# Reading the interface between a minibinder and echA8

The binder covers a stretch of β-sheet on echA8, a putative enoyl-CoA hydratase from Burkholderiales. This surface offers an exposed strand edge for backbone pairing and a patch of aliphatic side chains, bordered by charged residues. The 85-residue minibinder lays a strand along the edge and a helix across the patch.

Target sequence: MSGSLHFARDPADPRIGVLTLSNAGKLNAIGVAMWRELGTLAATLDALQPTLHAVIVRGEGGDFAAGADIAEFPAHRFSTQALRDYHERLVAPALHALLATDVPLVAQIEGGCIGGGLEIAACCDLRIARRGARFGIPIAHLGFRWRPTNLRWC

Starting binder: DDDDFDIADLKDLIEFVYELNQKAKGGTITDEDFDEFQDLFEEFQEEYAKKGYVVDFGSRNNWFFIDDDDDDPPIVFRFPRPYLR

The predicted pose of the binder on its target:
Amino acid sequence: MSGSLHFARDPADPRIGVLTLSNAGKLNAIGVAMWRELGTLAATLDALQPTLHAVIVRGEGGDFAAGADIAEFPAHRFSTQALRDYHERLVAPALHALLATDVPLVAQIEGGCIGGGLEIAACCDLRIARRGARFGIPIAHLGFRWRPTNLRWC
Amino acid sequence: DDDDFDIADLKDLIEFVYELNQKAKGGTITDEDFDEFQDLFEEFQEEYAKKGYVVDFGSRNNWFFIDDDDDDPPIVFRFPRPYLR
Repeated sequence: MSGSLHFARDPADPRIGVLTLSNAGKLNAIGVAMWRELGTLAATLDALQPTLHAVIVRGEGGDFAAGADIAEFPAHRFSTQALRDYHERLVAPALHALLATDVPLVAQIEGGCIGGGLEIAACCDLRIARRGARFGIPIAHLGFRWRPTNLRWC
Repeated sequence: DDDDFDIADLKDLIEFVYELNQKAKGGTITDEDFDEFQDLFEEFQEEYAKKGYVVDFGSRNNWFFIDDDDDDPPIVFRFPRPYLR
């Protein structure tokens, strides 16, 4: 089990929460435990209003979240069906919780924003990306065409 | 400038987003509120571009990201629906 989330109010302005994605040495790849923690945390944010005005999501170190989402599951790594099952059971619930919160979400993006990282950033209301940031589509979406009429997030 | 990312620099933009969200929740948001937000958001985009950032709002539209080479046009990402059930 690797990677973790850290949530704390900004000491200079506690109306702002900071959610840090951390998986050192793996470019903050979002592992199983991190997806579950994210879903749990996102579901609690509304209860922190009105003192919480916004949450900034960022990665520890020089990347937002890049690296293989499913490296922890070798038996399912490259099957299209296994990737879709992983997304539906683990990833989608977390992303749905992010979409459901009324608390504004801000993605602070530096370095890599790939796979699960891109999915998290897409759920945010505001994305602020440093010049040179790298973006990549999650592997689970490679076999599914996306059109403007299908851009509804969840 | 080339200043590092600082939460204090975002306070005005964050408060704008918070206020817009409050008006939306209260049912008091108007077309004029959207026009004002769009104008101010464009000002933030221009200011943050000078600091080396690209700023995007909303999750409904295709995304535009400026890569390292300013000669290339923005790349439009199409974000597929992640699940069908």

All structures and outcomes here are model predictions, so experiments could tell a different story.

At the start, binder residues G52, V54, D56 and G58 form backbone hydrogen bonds with target R131, A129, R127 and D125, respectively. From the first helix, binder I7, L10, L13 and V17 cover target I16, I56, I128, L126 and P104. Each round makes substitutions in the binder and compares the result with the parent, meaning the best design so far.

## 1. W63V and F65Y

W63V with F65Y leaves predicted affinity about the same. Both sit in a binder loop. Valine still reaches target A122, suggesting that this contact does not need a large ring, while tyrosine loses the phenylalanine's contact with target F135. The starting design remains the parent.

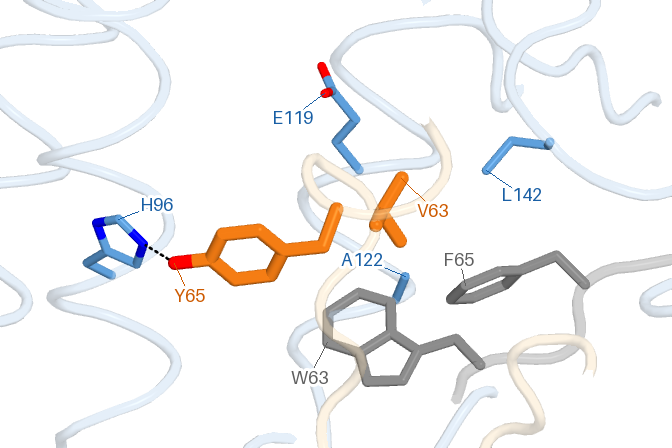
W63V and F65Y near target H96, E119, A122 and L142, with the old binder overlaid on the new pose, old side chains gray, new ones orange and target residues blue. In every panel, a dashed line is a polar contact in that particular model; a bond that most other predictions lack is treated as absent in the text.

## 2. Y18N and Q22G

With Y18N and Q22G in the first helix, predicted binding hardly changes. The tyrosine rested against target H53. In a shifted pose, asparagine hydrogen-bonds to that residue's backbone and touches target P104, possibly a fair exchange. Glycine gives up only a glancing contact with target Q49. Neither is kept.

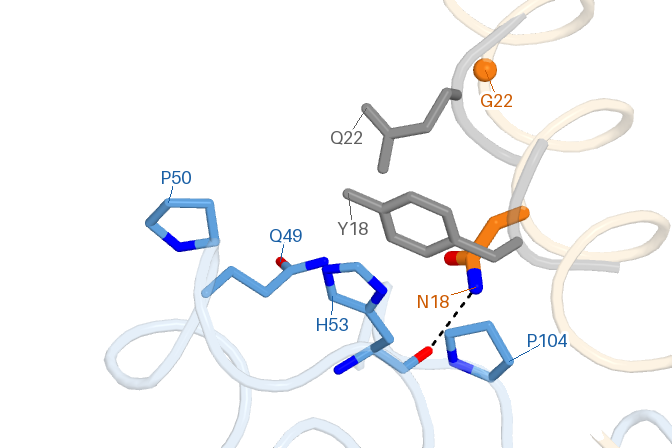
Y18N and Q22G beside target Q49, P50, H53 and P104.

## 3. F57Y and L84E

F57Y plus L84E gives a comparable predicted binder, so the parent stays. On the binder strand, tyrosine keeps the phenylalanine's contact with target L126 but loses the one with D125. An extra hydroxyl seems tolerable here. Position 84, in the tail, holds no lasting contact either way.

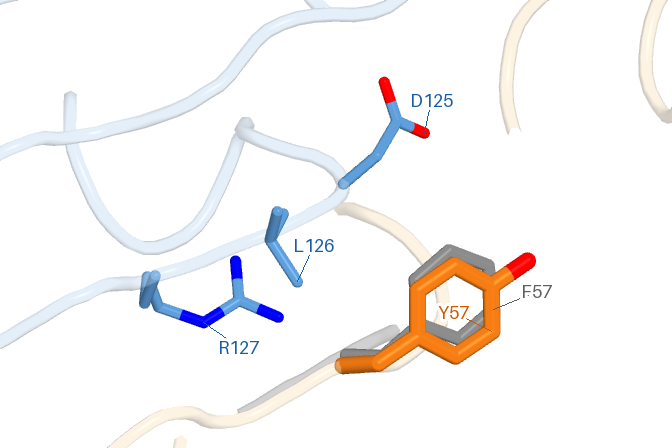
F57Y with target D125, L126 and R127.

## 4. G52D, V54I, P80T and Y83I

Together, G52D, V54I, P80T and Y83I have little effect on predicted affinity and are dropped. The pose moves, but binder positions 52 and 54 keep their backbone bonds to target R131 and A129. The aspartate adds a salt bridge to R131 without evident benefit to the set. Both tail positions stay clear of the target.

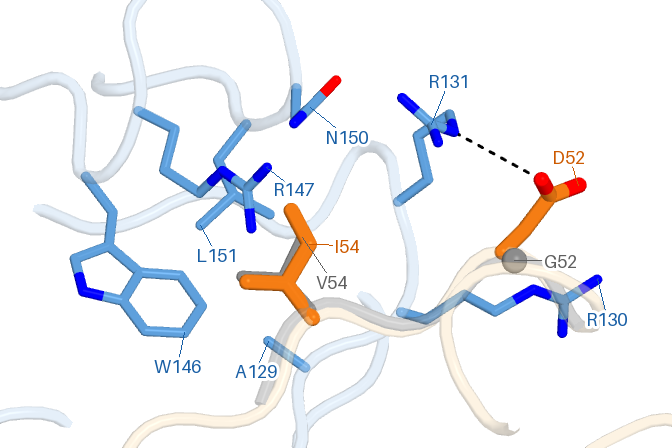
G52D and V54I near target A129, R130, R131 and L151.

## 5. D56S, P80N, P82G and L84R

The combination D56S, P80N, P82G and L84R is expected to bind much like the parent, which stays. Serine loses the aspartate's salt bridge to target R127 but preserves the backbone pairing in a shifted pose, so the charge may be dispensable. The tail positions make no stable contacts before or after.

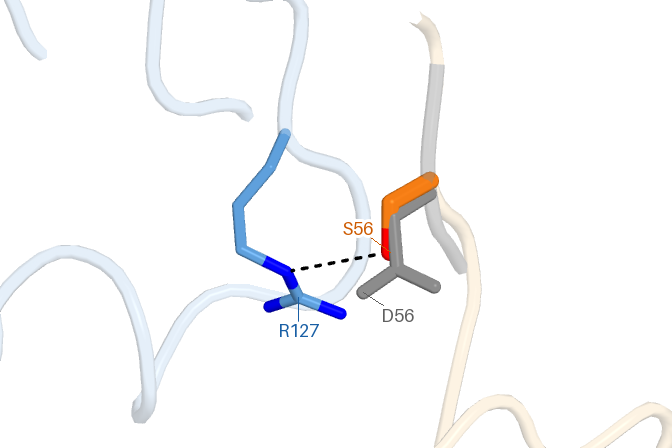
D56S opposite target R127.

## 6. L13R and R78H

L13R with R78H is predicted to weaken binding, and both are discarded. The helix leucine lay against target L126, a contact arginine fails to keep, and binder K11 loses its salt bridge to target D13. Position 78 engages nothing in either form. A charge on the hydrophobic patch is the likelier problem, although this pair alone cannot establish that.

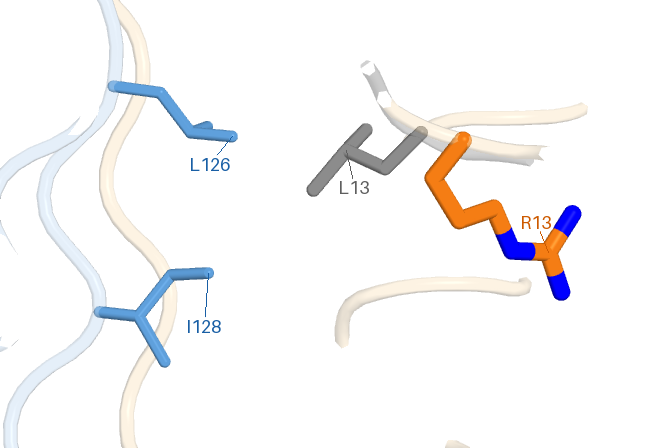
L13R near target L126 and I128.

## 7. F57H and D68A

Predicted affinity falls with F57H and D68A, so the parent stands. Phenylalanine sat against target D125 and L126, whereas histidine only grazes them in an altered pose. Since tyrosine was tolerated, the smaller, more polar ring may cover L126 too poorly. D68A also removes faint loop contacts with target R131 and G132, and could contribute.

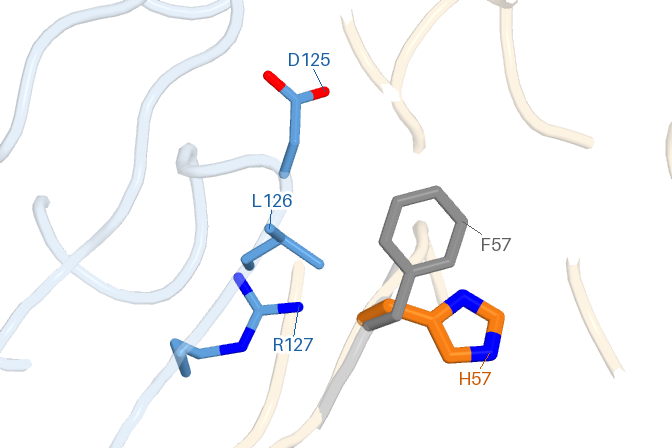
F57H with target D125, L126 and R127.

## 8. I7T and R78H

I7T and R78H leave predicted binding essentially level and are not retained. Threonine preserves the isoleucine's contacts with target D10, I16 and I56 and adds a hydrogen bond to D10, fitting a site that is partly polar. Binder H78 just brushes target T149. Its apparent harmlessness here points further toward L13R in round 6.

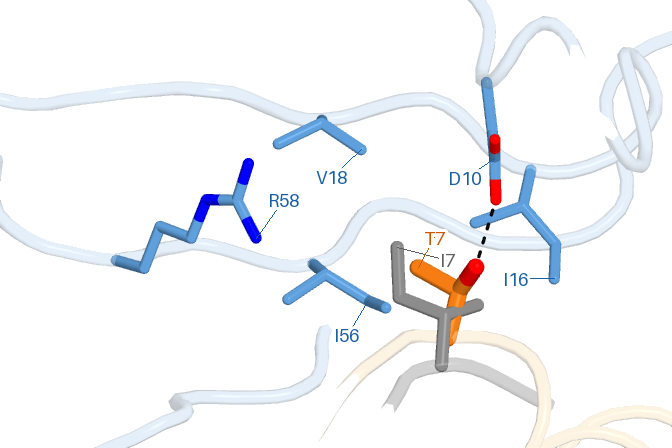
I7T among target D10, I16, V18, I56 and R58.

## 9. N62P and W63K

The variant carrying N62P and W63K is expected to be a stronger binder and becomes the parent. In this loop, proline lightly touches target A122 and C123, where asparagine had no lasting contact, while lysine gives up the tryptophan's contact with A122. The pose shifts, bringing binder V54 against target L151. Proline may restrain the loop, but the contacts do not clearly explain the gain.

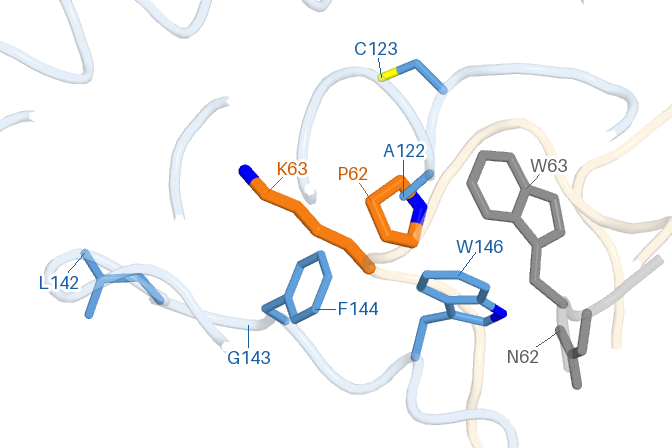
N62P and W63K near target A122, C123, L142 and W146, with the old binder overlaid on the new pose.

## 10. D56S and F65K

D56S and F65K make little difference to predicted affinity, and neither carries forward. Serine again keeps the backbone pairing with target R127 without the salt bridge. Lysine abandons the contact that binder F65 makes with target W146 in this parent, suggesting that this loop contact is also optional.

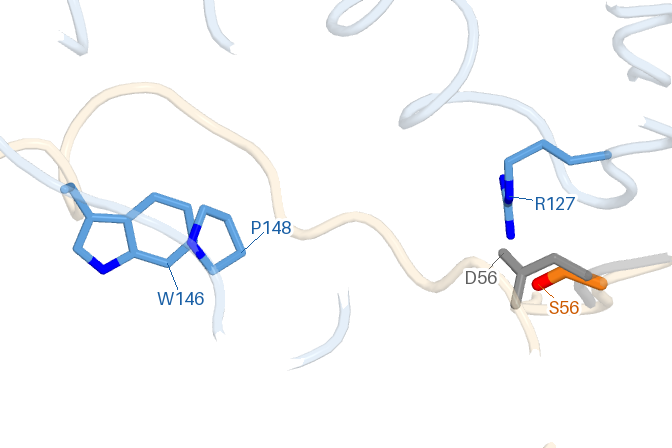
D56S near target R127, W146 and P148.

## 11. F5L and V17I

F5L together with V17I is predicted to improve binding, giving a new parent. Near the binder's N-terminus, leucine keeps the contact with target I128 and trades the ring's contact with Q108 for a hydrogen bond from its own backbone. In the helix, valine reached only target P104, while isoleucine also reaches D125 and L126. The extra carbon plausibly fills the patch better, though the pose moves and neither substitution is tested alone.

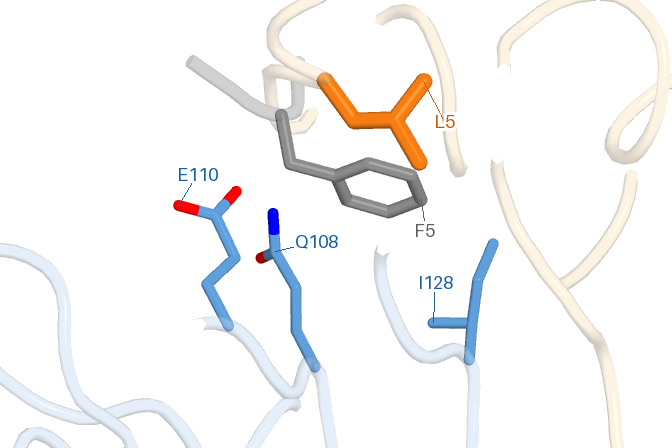
F5L beside target Q108, E110 and I128.

## 12. Y18L and A49D

Y18L with A49D makes a poorer predicted binder and is set aside. Leucine keeps the contact with target H53 and adds P104. In the second helix, aspartate forms a salt bridge to target R131 in place of the alanine's backbone hydrogen bond. The cost may lie in the changed pose, which separates binder L5 from target Q108 and I14 from target I16, and breaks the K11 salt bridge to target D13.

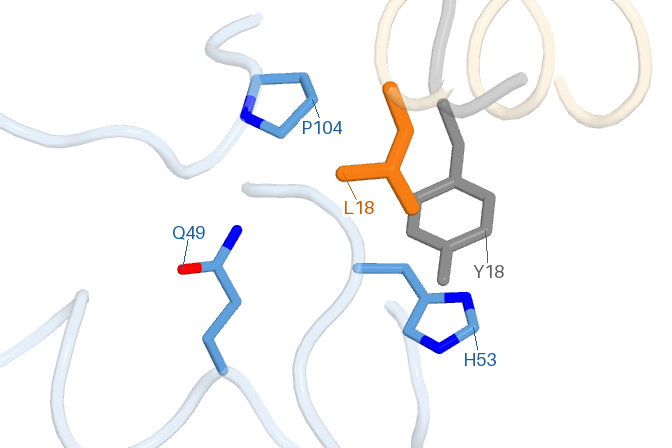
Y18L near target Q49, H53 and P104.

## 13. S59P and F65V

After S59P and F65V, predicted binding is about unchanged, and so is the parent. Just beyond the binder strand, proline skims target A122, C124 and R127 as serine did. F65 has no persistent partner in this parent, and valine makes only marginal contacts, including target L99 and H141. Neither side chain appears to carry much load.

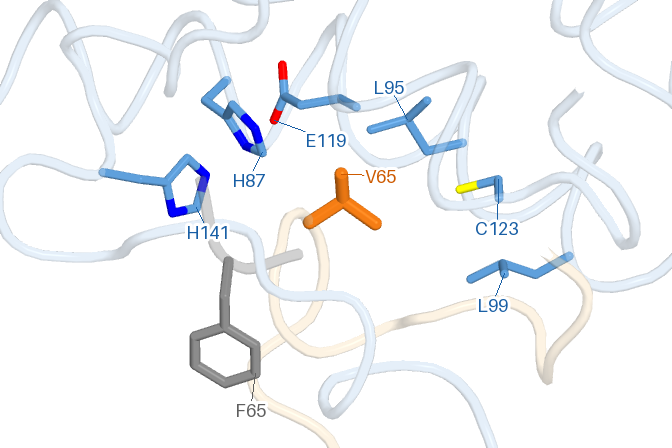
F65V near target L95, L99, E119 and H141, with the old binder overlaid on the new pose.

## 14. D4P, A8E, V54E and R60K

With D4P, A8E, V54E and R60K, predicted affinity rises, and all four enter the parent. Binder D4 formed a salt bridge with target R130 but sat near the like-charged E110. Proline removes both interactions and nestles against E110, which binder Y53 now contacts too.

Binder R60 only grazed target A122. In the new pose, lysine lies along target L99 and forms a salt bridge with D125. E54 keeps the backbone pairing with target A129, and position 8 stays off the interface. Relieved repulsion and the new charge pair are both plausible contributors, but cannot be separated.

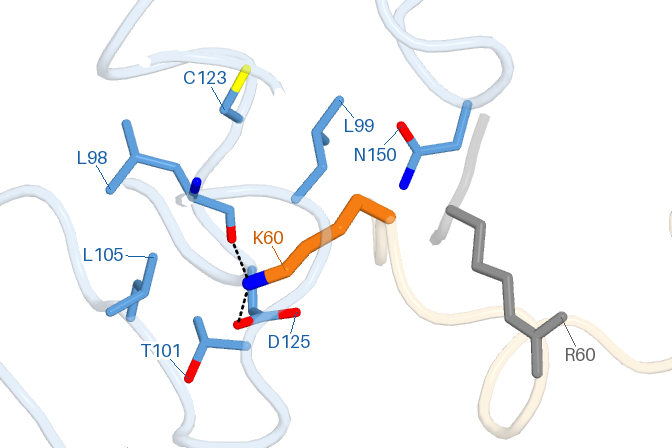
R60K near target L98, L99, C123 and D125, with the old binder overlaid on the new pose.

## 15. I17E and F77V

I17E and F77V are predicted to impair binding and are not kept. Glutamate still touches target P104 but loses L126 and puts negative charge beside D125. As the pose shifts, binder G58 loses its backbone pairing with D125. Valine meanwhile forfeits the loop phenylalanine's contacts with target R127 and L151. Repulsion, lost hydrophobic cover or both could be responsible.

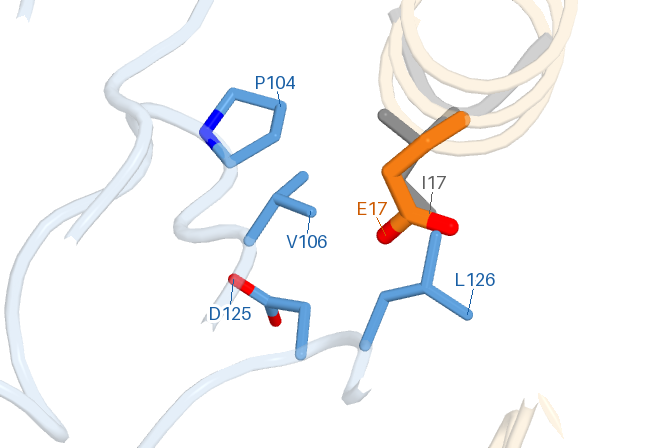
I17E among target P104, V106, D125 and L126.

## 16. Y53Q, V55A, S59K and R81L

The design with Y53Q, V55A, S59K and R81L is expected to be a much weaker binder, so the parent holds. On the strand, tyrosine spanned target E110, I128, A129 and R130, while glutamine engages only R130. Alanine scarcely reaches target I128, which valine covered.

Binder K59 gives up the serine's backbone bond to target N150 but gains a salt bridge to D125 and hydrogen bonds to the L98 and C123 backbones. L81 loses a faint contact with target F135. Uncovering I128 is a plausible cause, and the new polar contacts do not rescue the set.

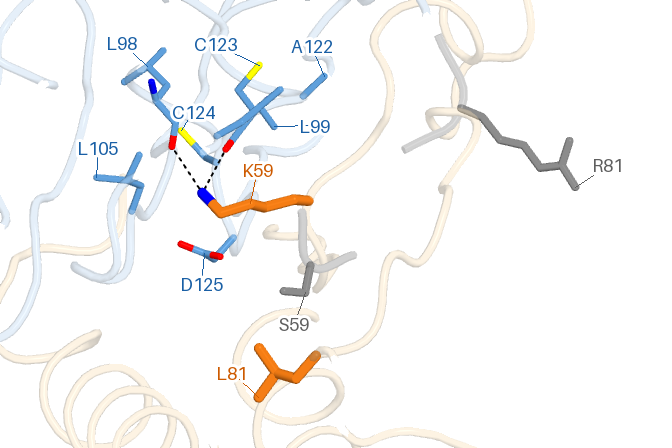
S59K and R81L, with target L98, L99, C123 and D125 among the residues drawn.

## 17. E15D and L84Y

Predicted affinity holds roughly steady with E15D and L84Y, and the parent is retained. The shorter acid in the helix loses a slight contact with target R15. Tyrosine brings a previously unengaged tail position against target W146 and L151, with no apparent net benefit.

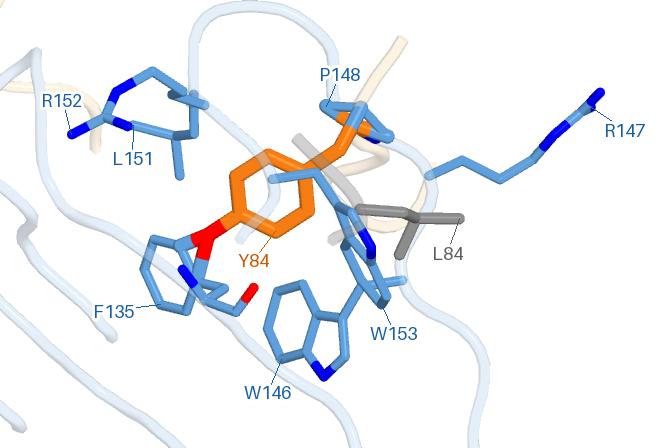
L84Y near target F135, W146, L151 and W153, with the old binder overlaid on the new pose.

## 18. D2R and D56N

D2R plus D56N is a similar predicted binder and is not adopted. Binder position 2 bonds to target R130 through its backbone, which may be why reversing its charge is tolerated. N56 keeps the strand pairing with target R127 and replaces the salt bridge with a hydrogen bond.

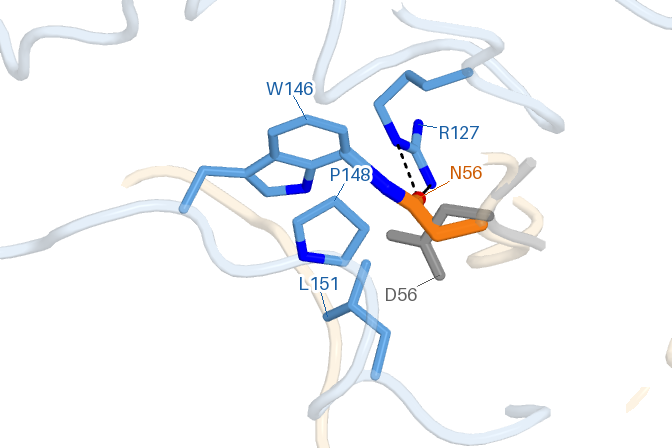
D56N beside target R127, W146, P148 and L151.

## 19. F79I and R85D

F79I and R85D leave predicted binding about where it was, so the parent stays. Isoleucine loses the phenylalanine's contacts with target L118 and F135 as the pose shifts, and the terminal residue is unengaged with either charge. This part of the tail seems to contribute little.

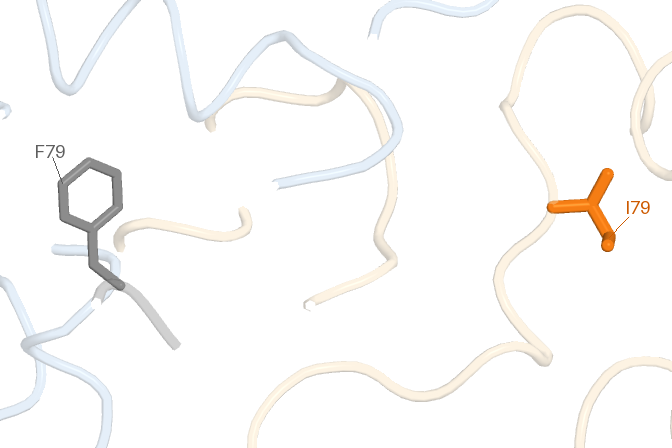
F79I with the old binder overlaid on the new pose and no target residue close enough to draw.

## What the predictions favor on this surface

The best design comes from round 14 and carries D4P, F5L, A8E, V17I, V54E, R60K, N62P and W63K. It is expected to be a much stronger binder than the start, and its modelled interface is confident.

Final binder: DDDPLDIEDLKDLIEFIYELNQKAKGGTITDEDFDEFQDLFEEFQEEYAKKGYEVDFGSKNPKFFIDDDDDDPPIVFRFPRPYLR

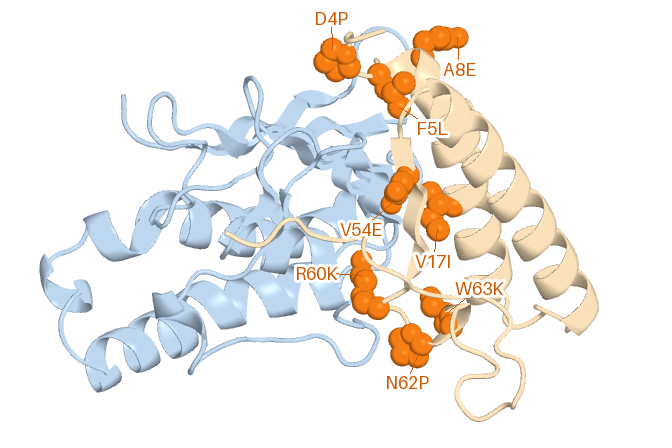
The final complex, with the target pale blue, the binder pale orange and side chains that differ from the start as orange spheres.

The predictions favor a binder strand paired with the target's edge from D125 to R131. Side chains at binder 52, 54 and 56 can vary while that pairing survives. The intervening positions appear more demanding: tyrosine at 53 and valine at 55 cover target I128, and phenylalanine or tyrosine at 57 covers L126.

In the helix, they favor aliphatic residues at binder 10, 13 and 17, facing target I128, L126 and P104, while position 7 tolerates threonine. Around this core, the best design places proline by target E110, lysine by target D125 and another lysine, K63, in a salt bridge with target D102. These arrived in groups, so their individual worth is uncertain.

The features to avoid, judging from the poorer predicted binders, are charge at binder 13 or 17, histidine at 57, and shrinking 53 and 55 together. Extra tail contacts or an added salt bridge do not reliably raise predicted affinity, so preserving the strand pairing and the hydrophobic cover beside it comes first.